# Nanobody variants against a YARHG domain-containing protein

The target was a YARHG domain-containing protein from Sphingobacteriaceae, and the sequence used may be just one domain of it. The site was mostly helical, with a short loop, and mixed charged residues with hydrophobic ones.

Target sequence: MRKLILLILMLCGFTTFAQKKTKDLNYYYYSAKQDPSFVAYLKAKKEFDDKKTDFRLPKSEEAVREIEQNRDKIMRNEKTYAEFLSKHGMKNAGEYSSLWFGQLTALKSFLKKNPEFSSLSAKERQDIIDKWYFSGEFK

Starting nanobody (VHH), 117 residues: EVQLVESGGGLVQPGGSLTLSCAASGFTLSLYDMAWYRQAPGKKRELVAFIRSSGTTYYMDSVKGRFTISRDNAKNSVYLQMNSLRAEDTAVYYCAADLVRYGLPSWGQGTLVTVSS

Folding the sequences together gives this model.
Amino acid sequence: MRKLILLILMLCGFTTFAQKKTKDLNYYYYSAKQDPSFVAYLKAKKEFDDKKTDFRLPKSEEAVREIEQNRDKIMRNEKTYAEFLSKHGMKNAGEYSSLWFGQLTALKSFLKKNPEFSSLSAKERQDIIDKWYFSGEFK
Amino acid sequence: EVQLVESGGGLVQPGGSLTLSCAASGFTLSLYDMAWYRQAPGKKRELVAFIRSSGTTYYMDSVKGRFTISRDNAKNSVYLQMNSLRAEDTAVYYCAADLVRYGLPSWGQGTLVTVSS
């Protein structure tokens, strides 16, 4: 009688040990697609990527050094990015900046609604985004 | 001046192979995601292959298994190995750089690949 109870408790201890489930990347991969805000982000990114080919980015080494060294200041918002691009000769810099920040805003909205997804590493998040984006299976 | 210089294009028969090269100058390649795009006559430029600064790669479906993108950060260069070429692969191929997470693409002049009998 006591041996059977101890065996049952050991099996319950195994069950307790397994309670702490770590979700794998497949869970996040498939759950992201179900959120309309993730799909909205992929669509905004697709729009930006399609339209960016109509713009000519600054080629000066000074522009490249400036943004490489001052990313956070230059990329703070739509206005600061447009000013940087315009300073370095981009025509329609406001439109380019608006498209870029449009997709960034969509991504931030998704991450705010999905704190589990935002807790993944940057590489894990980017890998999931890339798999869906390059698959083309989104609307 | 920031430059991306594509080379290695040419005339090749269907089923043949080519290796495209992209030499970058004026920026540190390791800070950038890199890509190959192509544009056929009368068509919009399309993404062919993409390589993250981390080395992760992605391909459009029609070239998957035939094309391989690679990077050599020490040589400031990106490559596209193209195997089993088809007439539909005929296009001007462009190397592109995108500053990680900031969407600053730069384009080279392109290199022409013609796949014909």
């Amino acid at each position: 009688m006591r041996k059977l109870i101890l065996l049952i408790l050991m099996l319950c201890g195994f069950t307790t040990f397994a309670q702490k489930k770590t979700k794998d990347l497949n869970y996040y991969y498939y759950s992201a697609k179900q959120d309309p805000s993730f799909v909205a982000y992929l669509k905004a990114k697709k729009e930006f990527d399609d339209k960016k080919t109509d713009f000519r980015l600054p080629k000066s080494e000074e522009a490249v050094r400036e943004i490489e060294q001052n990313r956070d200041k230059i990329m703070r918002n739509e206005k600061t990015y447009a000013e940087f691009l315009s300073k370095h000769g981009m025509k329609n810099a406001g439109e380019y900046s608006s498209l870029w920040f449009g997709q960034l805003t969509a991504l931030k909205s998704f991450l705010k609604k999905n704190p589990e997804f935002s807790s993944l590493s940057a590489k894990e998040r980017q890998d999931i985004i890339d798999k869906w984006y390059f698959s083309g299976e989104f609307k | 001046e920031v430059q991306l210089v594509e080379s290695g294009g040419g005339l090749v028969q269907p089923g043949g192979s080519l290796t495209l090269s992209c030499a970058a100058s004026g920026f540190t390649l390791s800070l950038y995601d890199m890509a190959w795009y192509r544009q056929a006559p009368g068509k919009k430029r399309e993404l062919v292959a993409f390589i993250r600064s981390s080395g992760t790669t992605y391909y459009m479906d029609s070239v998957k298994g035939r094309f391989t993108i690679s990077r050599d950060n020490a040589k400031n260069s990106v490559y596209l190995q193209m195997n089993s070429l088809r007439a539909e692969d005929t296009a001007v191929y462009y190397c592109a750089a995108d500053l990680v997470r900031y969407g600053l693409p730069s384009w080279g002049q392109g290199t022409l690949v013609t796949v014909s009998s």

Nothing was measured in a lab: the structures were predicted, and each effect was judged by the model's score for the interface. Numbering is sequential along each chain and follows no antibody scheme.

In the starting design, the binder's CDR3 lay against target Leu57, Arg71, Met75, Tyr81 and Tyr96, while its CDR2 met target Gln126, Asp130 and Phe134. Each change was made on the template, meaning the best design up to that point.

## 1. Leucine 104 to valine

Changing CDR3 leucine 104 to valine was predicted to be harmless, and the starting design remained the template. Leucine had rested on target Leu57 and Tyr81, whereas valine met Met90 and Tyr96, with a backbone hydrogen bond to the latter. One set of hydrophobic contacts seemed to substitute for another.

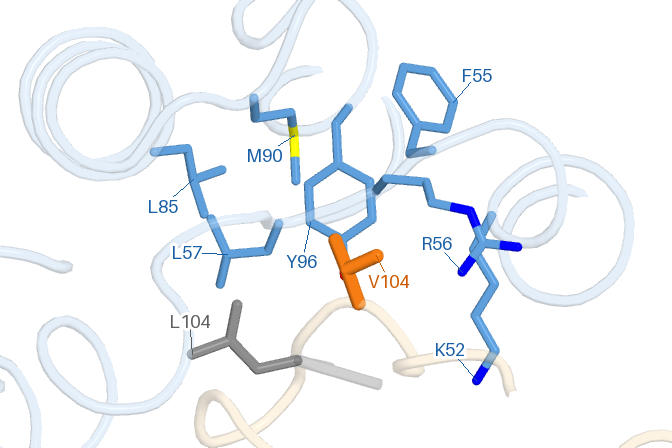
Leucine 104 (gray) to valine (orange), with target residues including Leu57, Met90 and Tyr96 in blue. The close-ups each come from a single predicted structure, whose polar contacts are dashed; a bond that most other predictions lack is treated as absent in the text.

## 2. Aspartate 98 to glutamate

Predicted binding was stronger after changing CDR3 aspartate 98 to glutamate, and this design became the template. Aspartate had only grazed target Lys52, while glutamate formed a salt bridge with it, despite nearing the like charge of target Asp49. Binder Leu99 also settled against target Val64. The extra methylene may have made the lysine easier to reach.

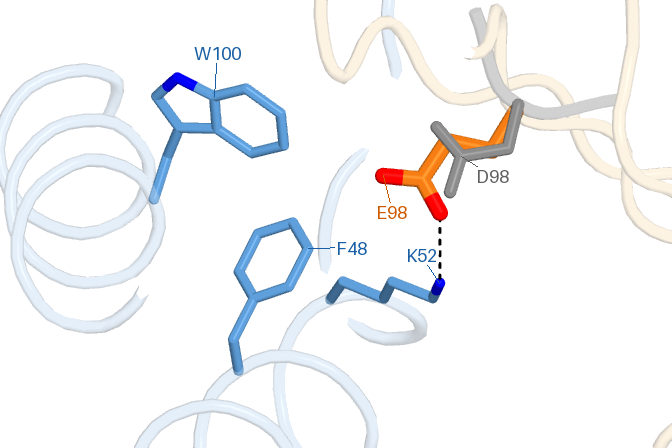
Aspartate 98 to glutamate, with target Phe48, Lys52 and Trp100.

## 3. Tyrosine 32 to histidine

In CDR1, tyrosine 32 to histidine left predicted binding about the same and was not kept. The tyrosine had hydrogen-bonded to target Glu68 at the start, but in the template it merely brushed Val64. Histidine made no lasting contact, so there was apparently little to lose.

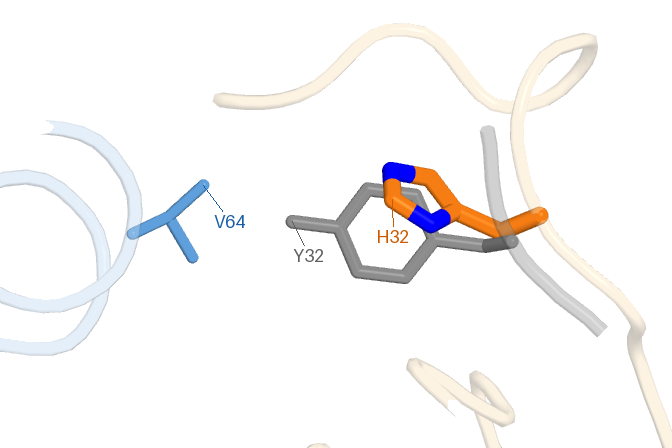
Tyrosine 32 to histidine, with target Val64.

## 4. Tyrosine 102 to arginine

Tyrosine 102 to arginine, in CDR3, was expected to hurt and was dropped. The ring had lain against target Ile67, Glu68, Arg71 and Met75. Arginine kept the backbone hydrogen bond to target Tyr81 but lost that packing and put a positive charge beside Arg71. Both effects probably contributed.

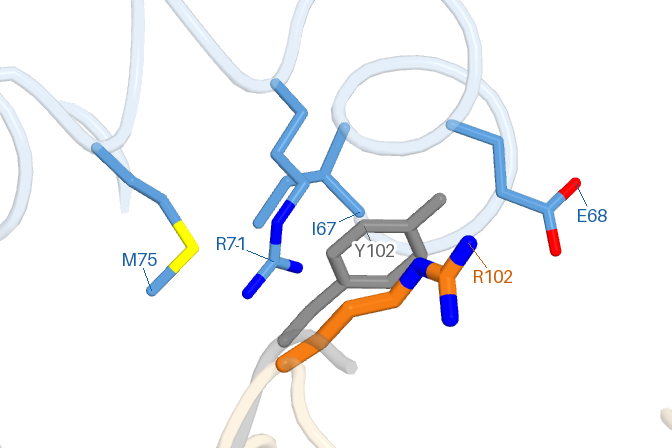
Tyrosine 102 to arginine, with target Ile67, Glu68, Arg71 and Met75.

## 5. Leucine 104 to methionine

The design changing leucine 104 to methionine was inferior by the score, so the template stood. Leucine had touched target Leu57, Ala63 and Val64, while methionine reached Ile67 and Phe84 instead. Binder Leu99 lost target Val64, and binder Pro105 lost target Met90, suggesting that the longer side chain displaced its CDR3 neighbours.

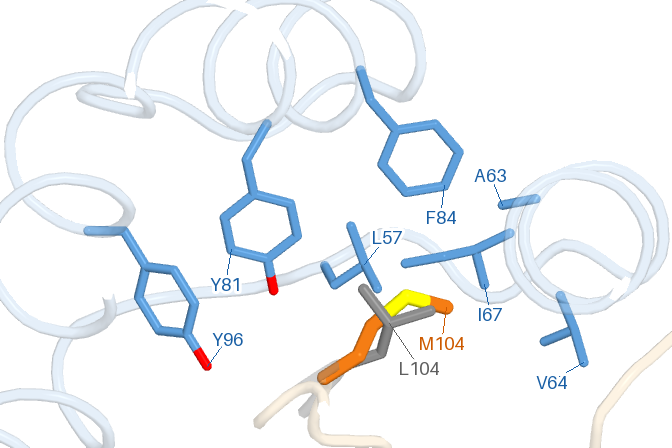
Leucine 104 to methionine, with target Leu57, Ala63, Val64, Ile67 and Phe84.

## 6. Glycine 26 to valine

Changing CDR1 glycine 26 to valine made the nanobody more likely to bind, by the model, and was carried forward. Glycine had marginal contact with target Glu61 and valine had no consistent partner, so the contacts did not explain the gain.

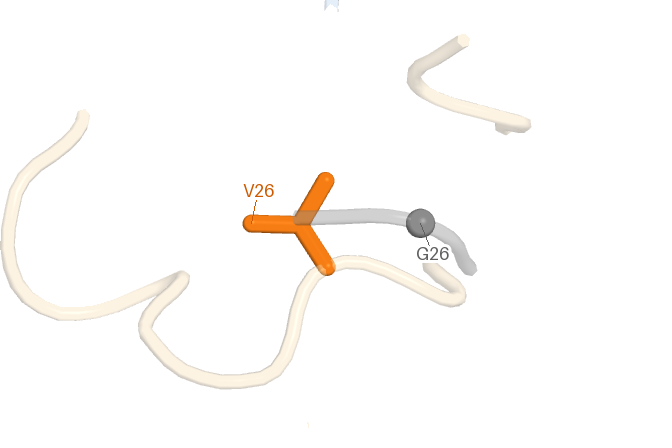
Glycine 26 to valine, with no target residue near enough to be drawn.

## 7. Glycine 103 to aspartate

Glycine 103 to aspartate, in CDR3, was predicted to be harmful and was set aside. The backbone hydrogen bond to target Tyr96 survived, and the new side chain pressed against target Phe48 and Trp100. Shielding a carboxylate from water among aromatic rings may have cost more than the added contact returned.

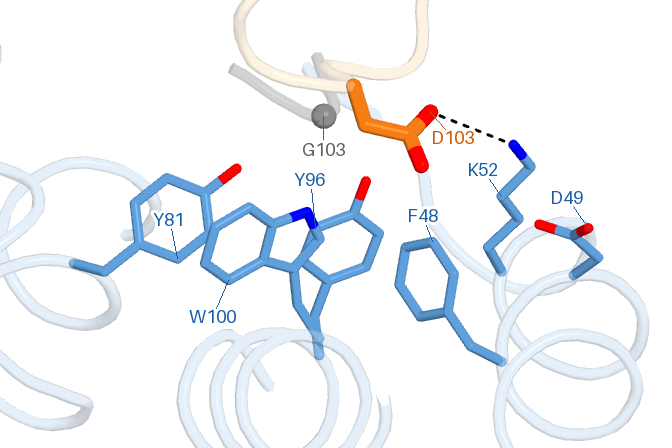
Glycine 103 to aspartate, with target Phe48, Tyr96 and Trp100.

## 8. Tyrosine 102 to lysine

With tyrosine 102 changed to lysine, predicted binding was far weaker, and the template kept tyrosine. Of the ring's partners on the target, lysine retained only the like-charged Arg71, and the backbone hydrogen bond to Tyr81 disappeared. Binder Leu99 also left target Val64. As with arginine, a flexible cation seemed a poor substitute for the ring.

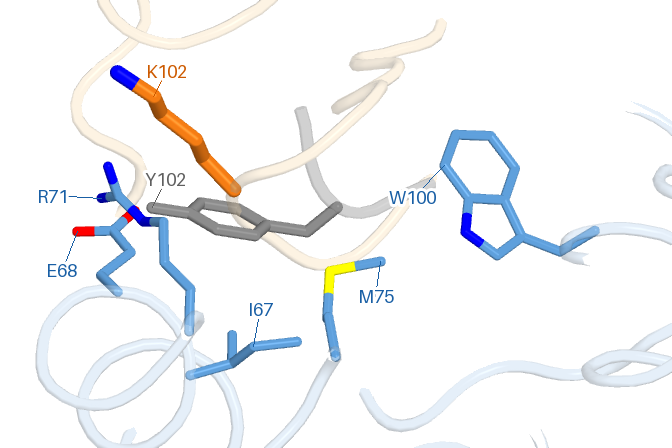
Tyrosine 102 to lysine, with target Ile67, Glu68, Arg71 and Met75.

## 9. Valine 100 to serine

Valine 100 to serine, in CDR3, was level with the template by the score and was not adopted. Neither residue held a contact with the target, which probably explained why a polar group was tolerated.

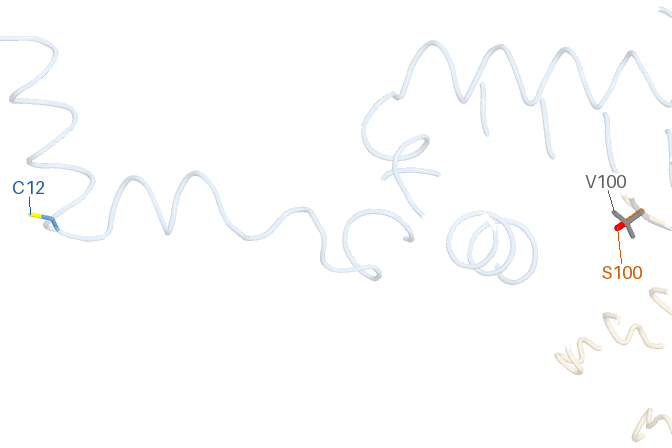
Valine 100 to serine, with target Cys12.

## 10. Glycine 103 to glutamate

By the model, changing glycine 103 to glutamate made the design far less likely to bind, so glycine stayed. The backbone still hydrogen-bonded to target Tyr96 and now also to Tyr81, while the side chain lay on target Trp100. Both acids had thus added contacts yet fared worse, suggesting that this spot disfavored negative charge or bulk, or needed glycine's backbone freedom.

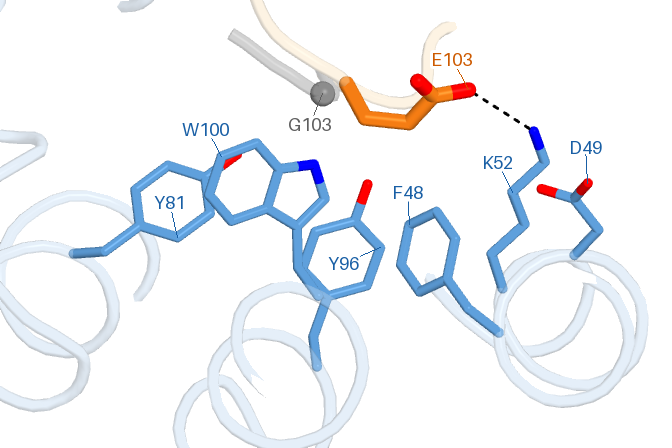
Glycine 103 to glutamate, with target Tyr81, Tyr96 and Trp100.

## 11. Glutamate 98 to aspartate

Returning glutamate 98 to aspartate was expected to hurt, and glutamate was retained. This time aspartate also formed the salt bridge with target Lys52, so the bridge alone could not explain the preference. However, binder Leu99 lost target Val64, and binder Tyr102 lost target Met75. The shorter acid may have reached the lysine only at the expense of packing elsewhere in CDR3.

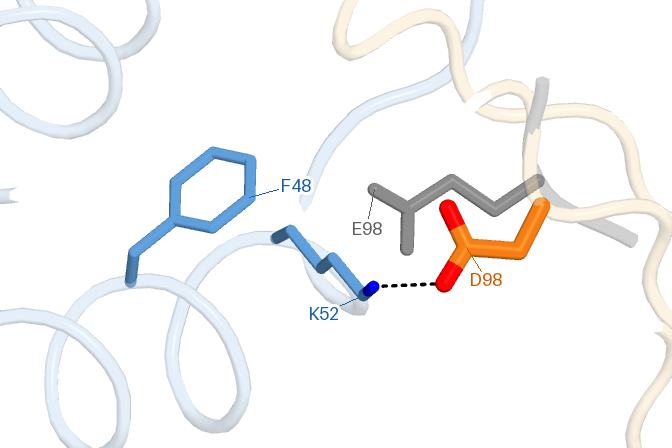
Glutamate 98 to aspartate, with target Phe48 and Lys52.

## 12. Proline 105 to isoleucine

The CDR3 change of proline 105 to isoleucine was superior by the score and entered the template. Proline had sat against target Leu57, Met90 and Tyr96, whereas isoleucine leaned on Lys52. New hydrogen bonds joined binder Lys44 to the backbone of target Asp50, and binder Ser106 to target Ser60. Binder Glu98 was also no longer close to target Asp49. Removing proline's constraint may have let the loop reseat.

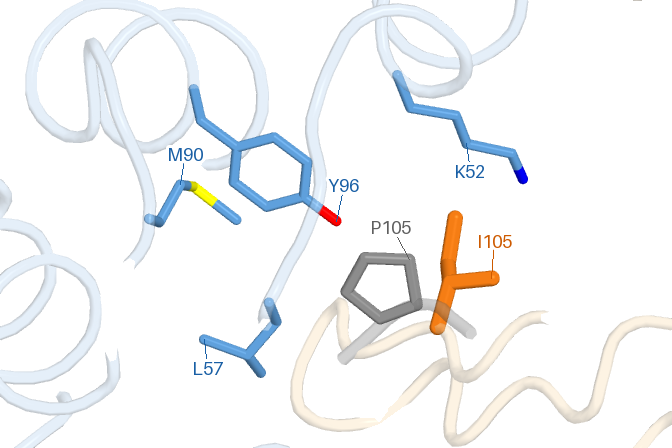
Proline 105 to isoleucine, with target Lys52, Leu57, Met90 and Tyr96.

## 13. Arginine 101 to lysine

Arginine 101 to lysine, in CDR3, was expected neither to help nor to hurt, and the template was unchanged. Both side chains placed a positive charge near target Arg71, so any repulsion presumably persisted.

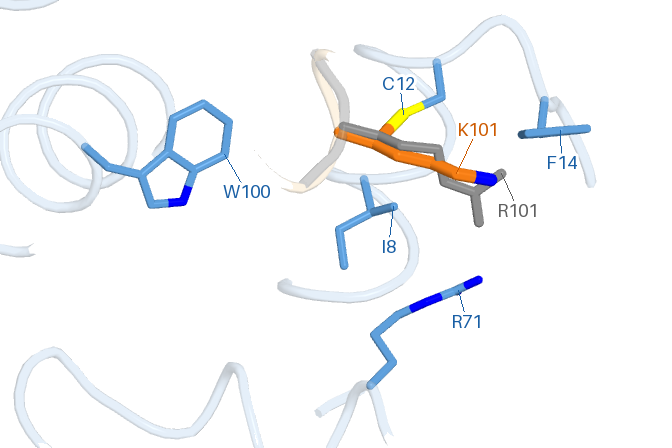
Arginine 101 to lysine, with target residues including Arg71 and Trp100.

## 14. Serine 106 to threonine

Predicted binding held steady on changing CDR3 serine 106 to threonine, which was not carried forward. Both residues hydrogen-bonded to target Ser60, and the extra methyl group appeared to add nothing.

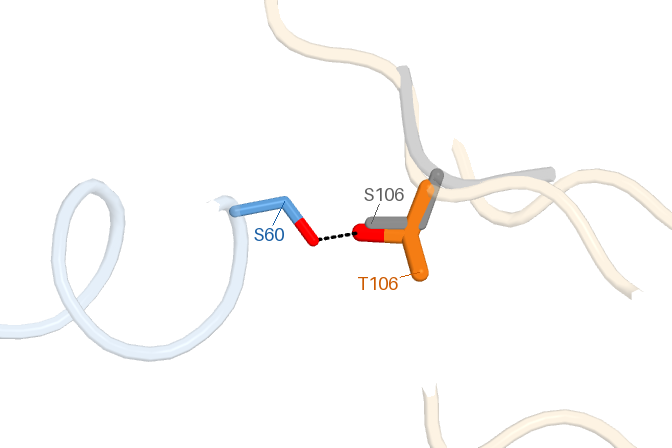
Serine 106 to threonine, with target Ser60.

## 15. Leucine 99 to valine

Shortening CDR3 leucine 99 to valine was predicted to be harmless, though the template kept leucine. Packing against target Val64 dwindled to a light touch, while binder Leu104 gained contact with target Ala63, perhaps in compensation.

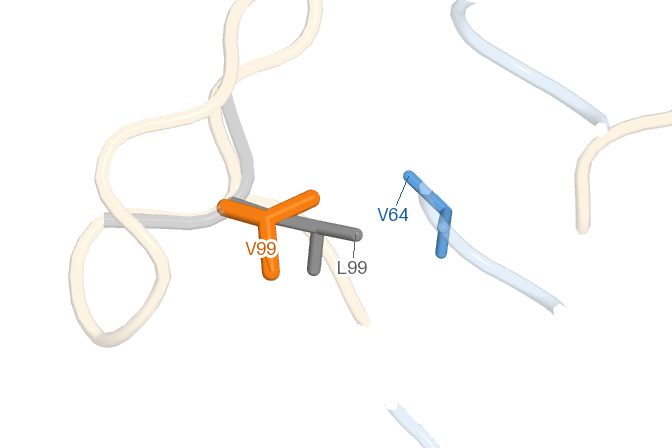
Leucine 99 to valine, with target Val64.

## 16. Leucine 104 to glycine

Leucine 104 to glycine was far inferior by the score and was discarded. Glycine made a backbone hydrogen bond to target Tyr81 but gave up leucine's contact with Val64, and binder Tyr102 lost target Glu68. Removing the side chain probably left hydrophobic surface uncovered and loosened the loop.

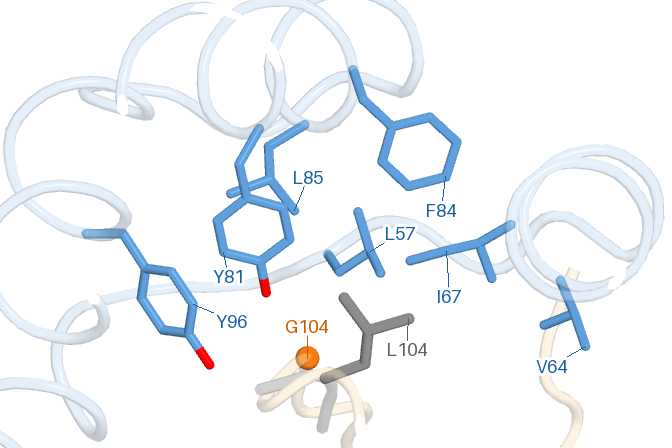
Leucine 104 to glycine, with target Leu57, Val64, Ile67 and Tyr81.

## The final design and what the predictions favored

The best design came from design 12 and combined glycine 26 to valine, aspartate 98 to glutamate and proline 105 to isoleucine. Its predicted binding was far stronger than that of the start, and its interface was modelled with confidence.

Final sequence: EVQLVESGGGLVQPGGSLTLSCAASVFTLSLYDMAWYRQAPGKKRELVAFIRSSGTTYYMDSVKGRFTISRDNAKNSVYLQMNSLRAEDTAVYYCAAELVRYGLISWGQGTLVTVSS

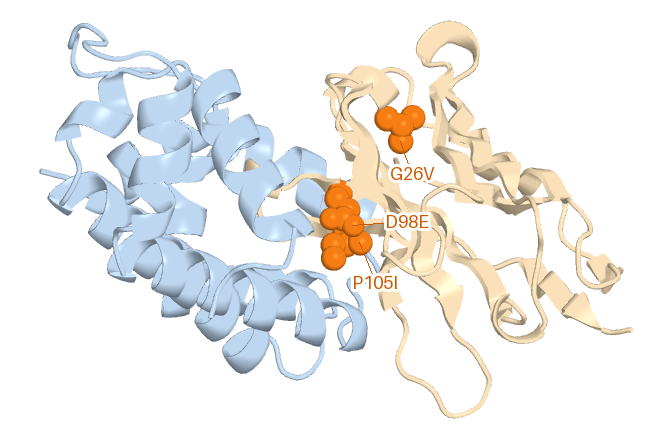
The whole final complex, with the target pale blue, the binder pale orange and side chains that differ from the start as orange spheres.

Several contacts in this design went untested. Binder Arg52 formed a salt bridge with target Asp130, and binder Leu47 and Tyr58 covered target Phe134. From the framework, Tyr37, Arg45 and Trp107 gathered around target Thr53, and Lys44 paired with target Asp54.

Among the binder positions varied, the predictions favored a CDR3 with tyrosine at 102 against target Ile67, Glu68, Arg71 and Met75, glycine at 103 with backbone hydrogen bonds to target Tyr81 and Tyr96, and a branched hydrophobic residue, leucine or valine, at 104. Around target Lys52, they preferred glutamate at 98 and isoleucine at 105. Valine at 26 was favored for unclear reasons, and positions 32, 99, 100, 101 and 106 each tolerated the one alternative tried. The predictions argued against a positive side chain at 102, an acid at 103, methionine or glycine at 104, and the shorter acid at 98.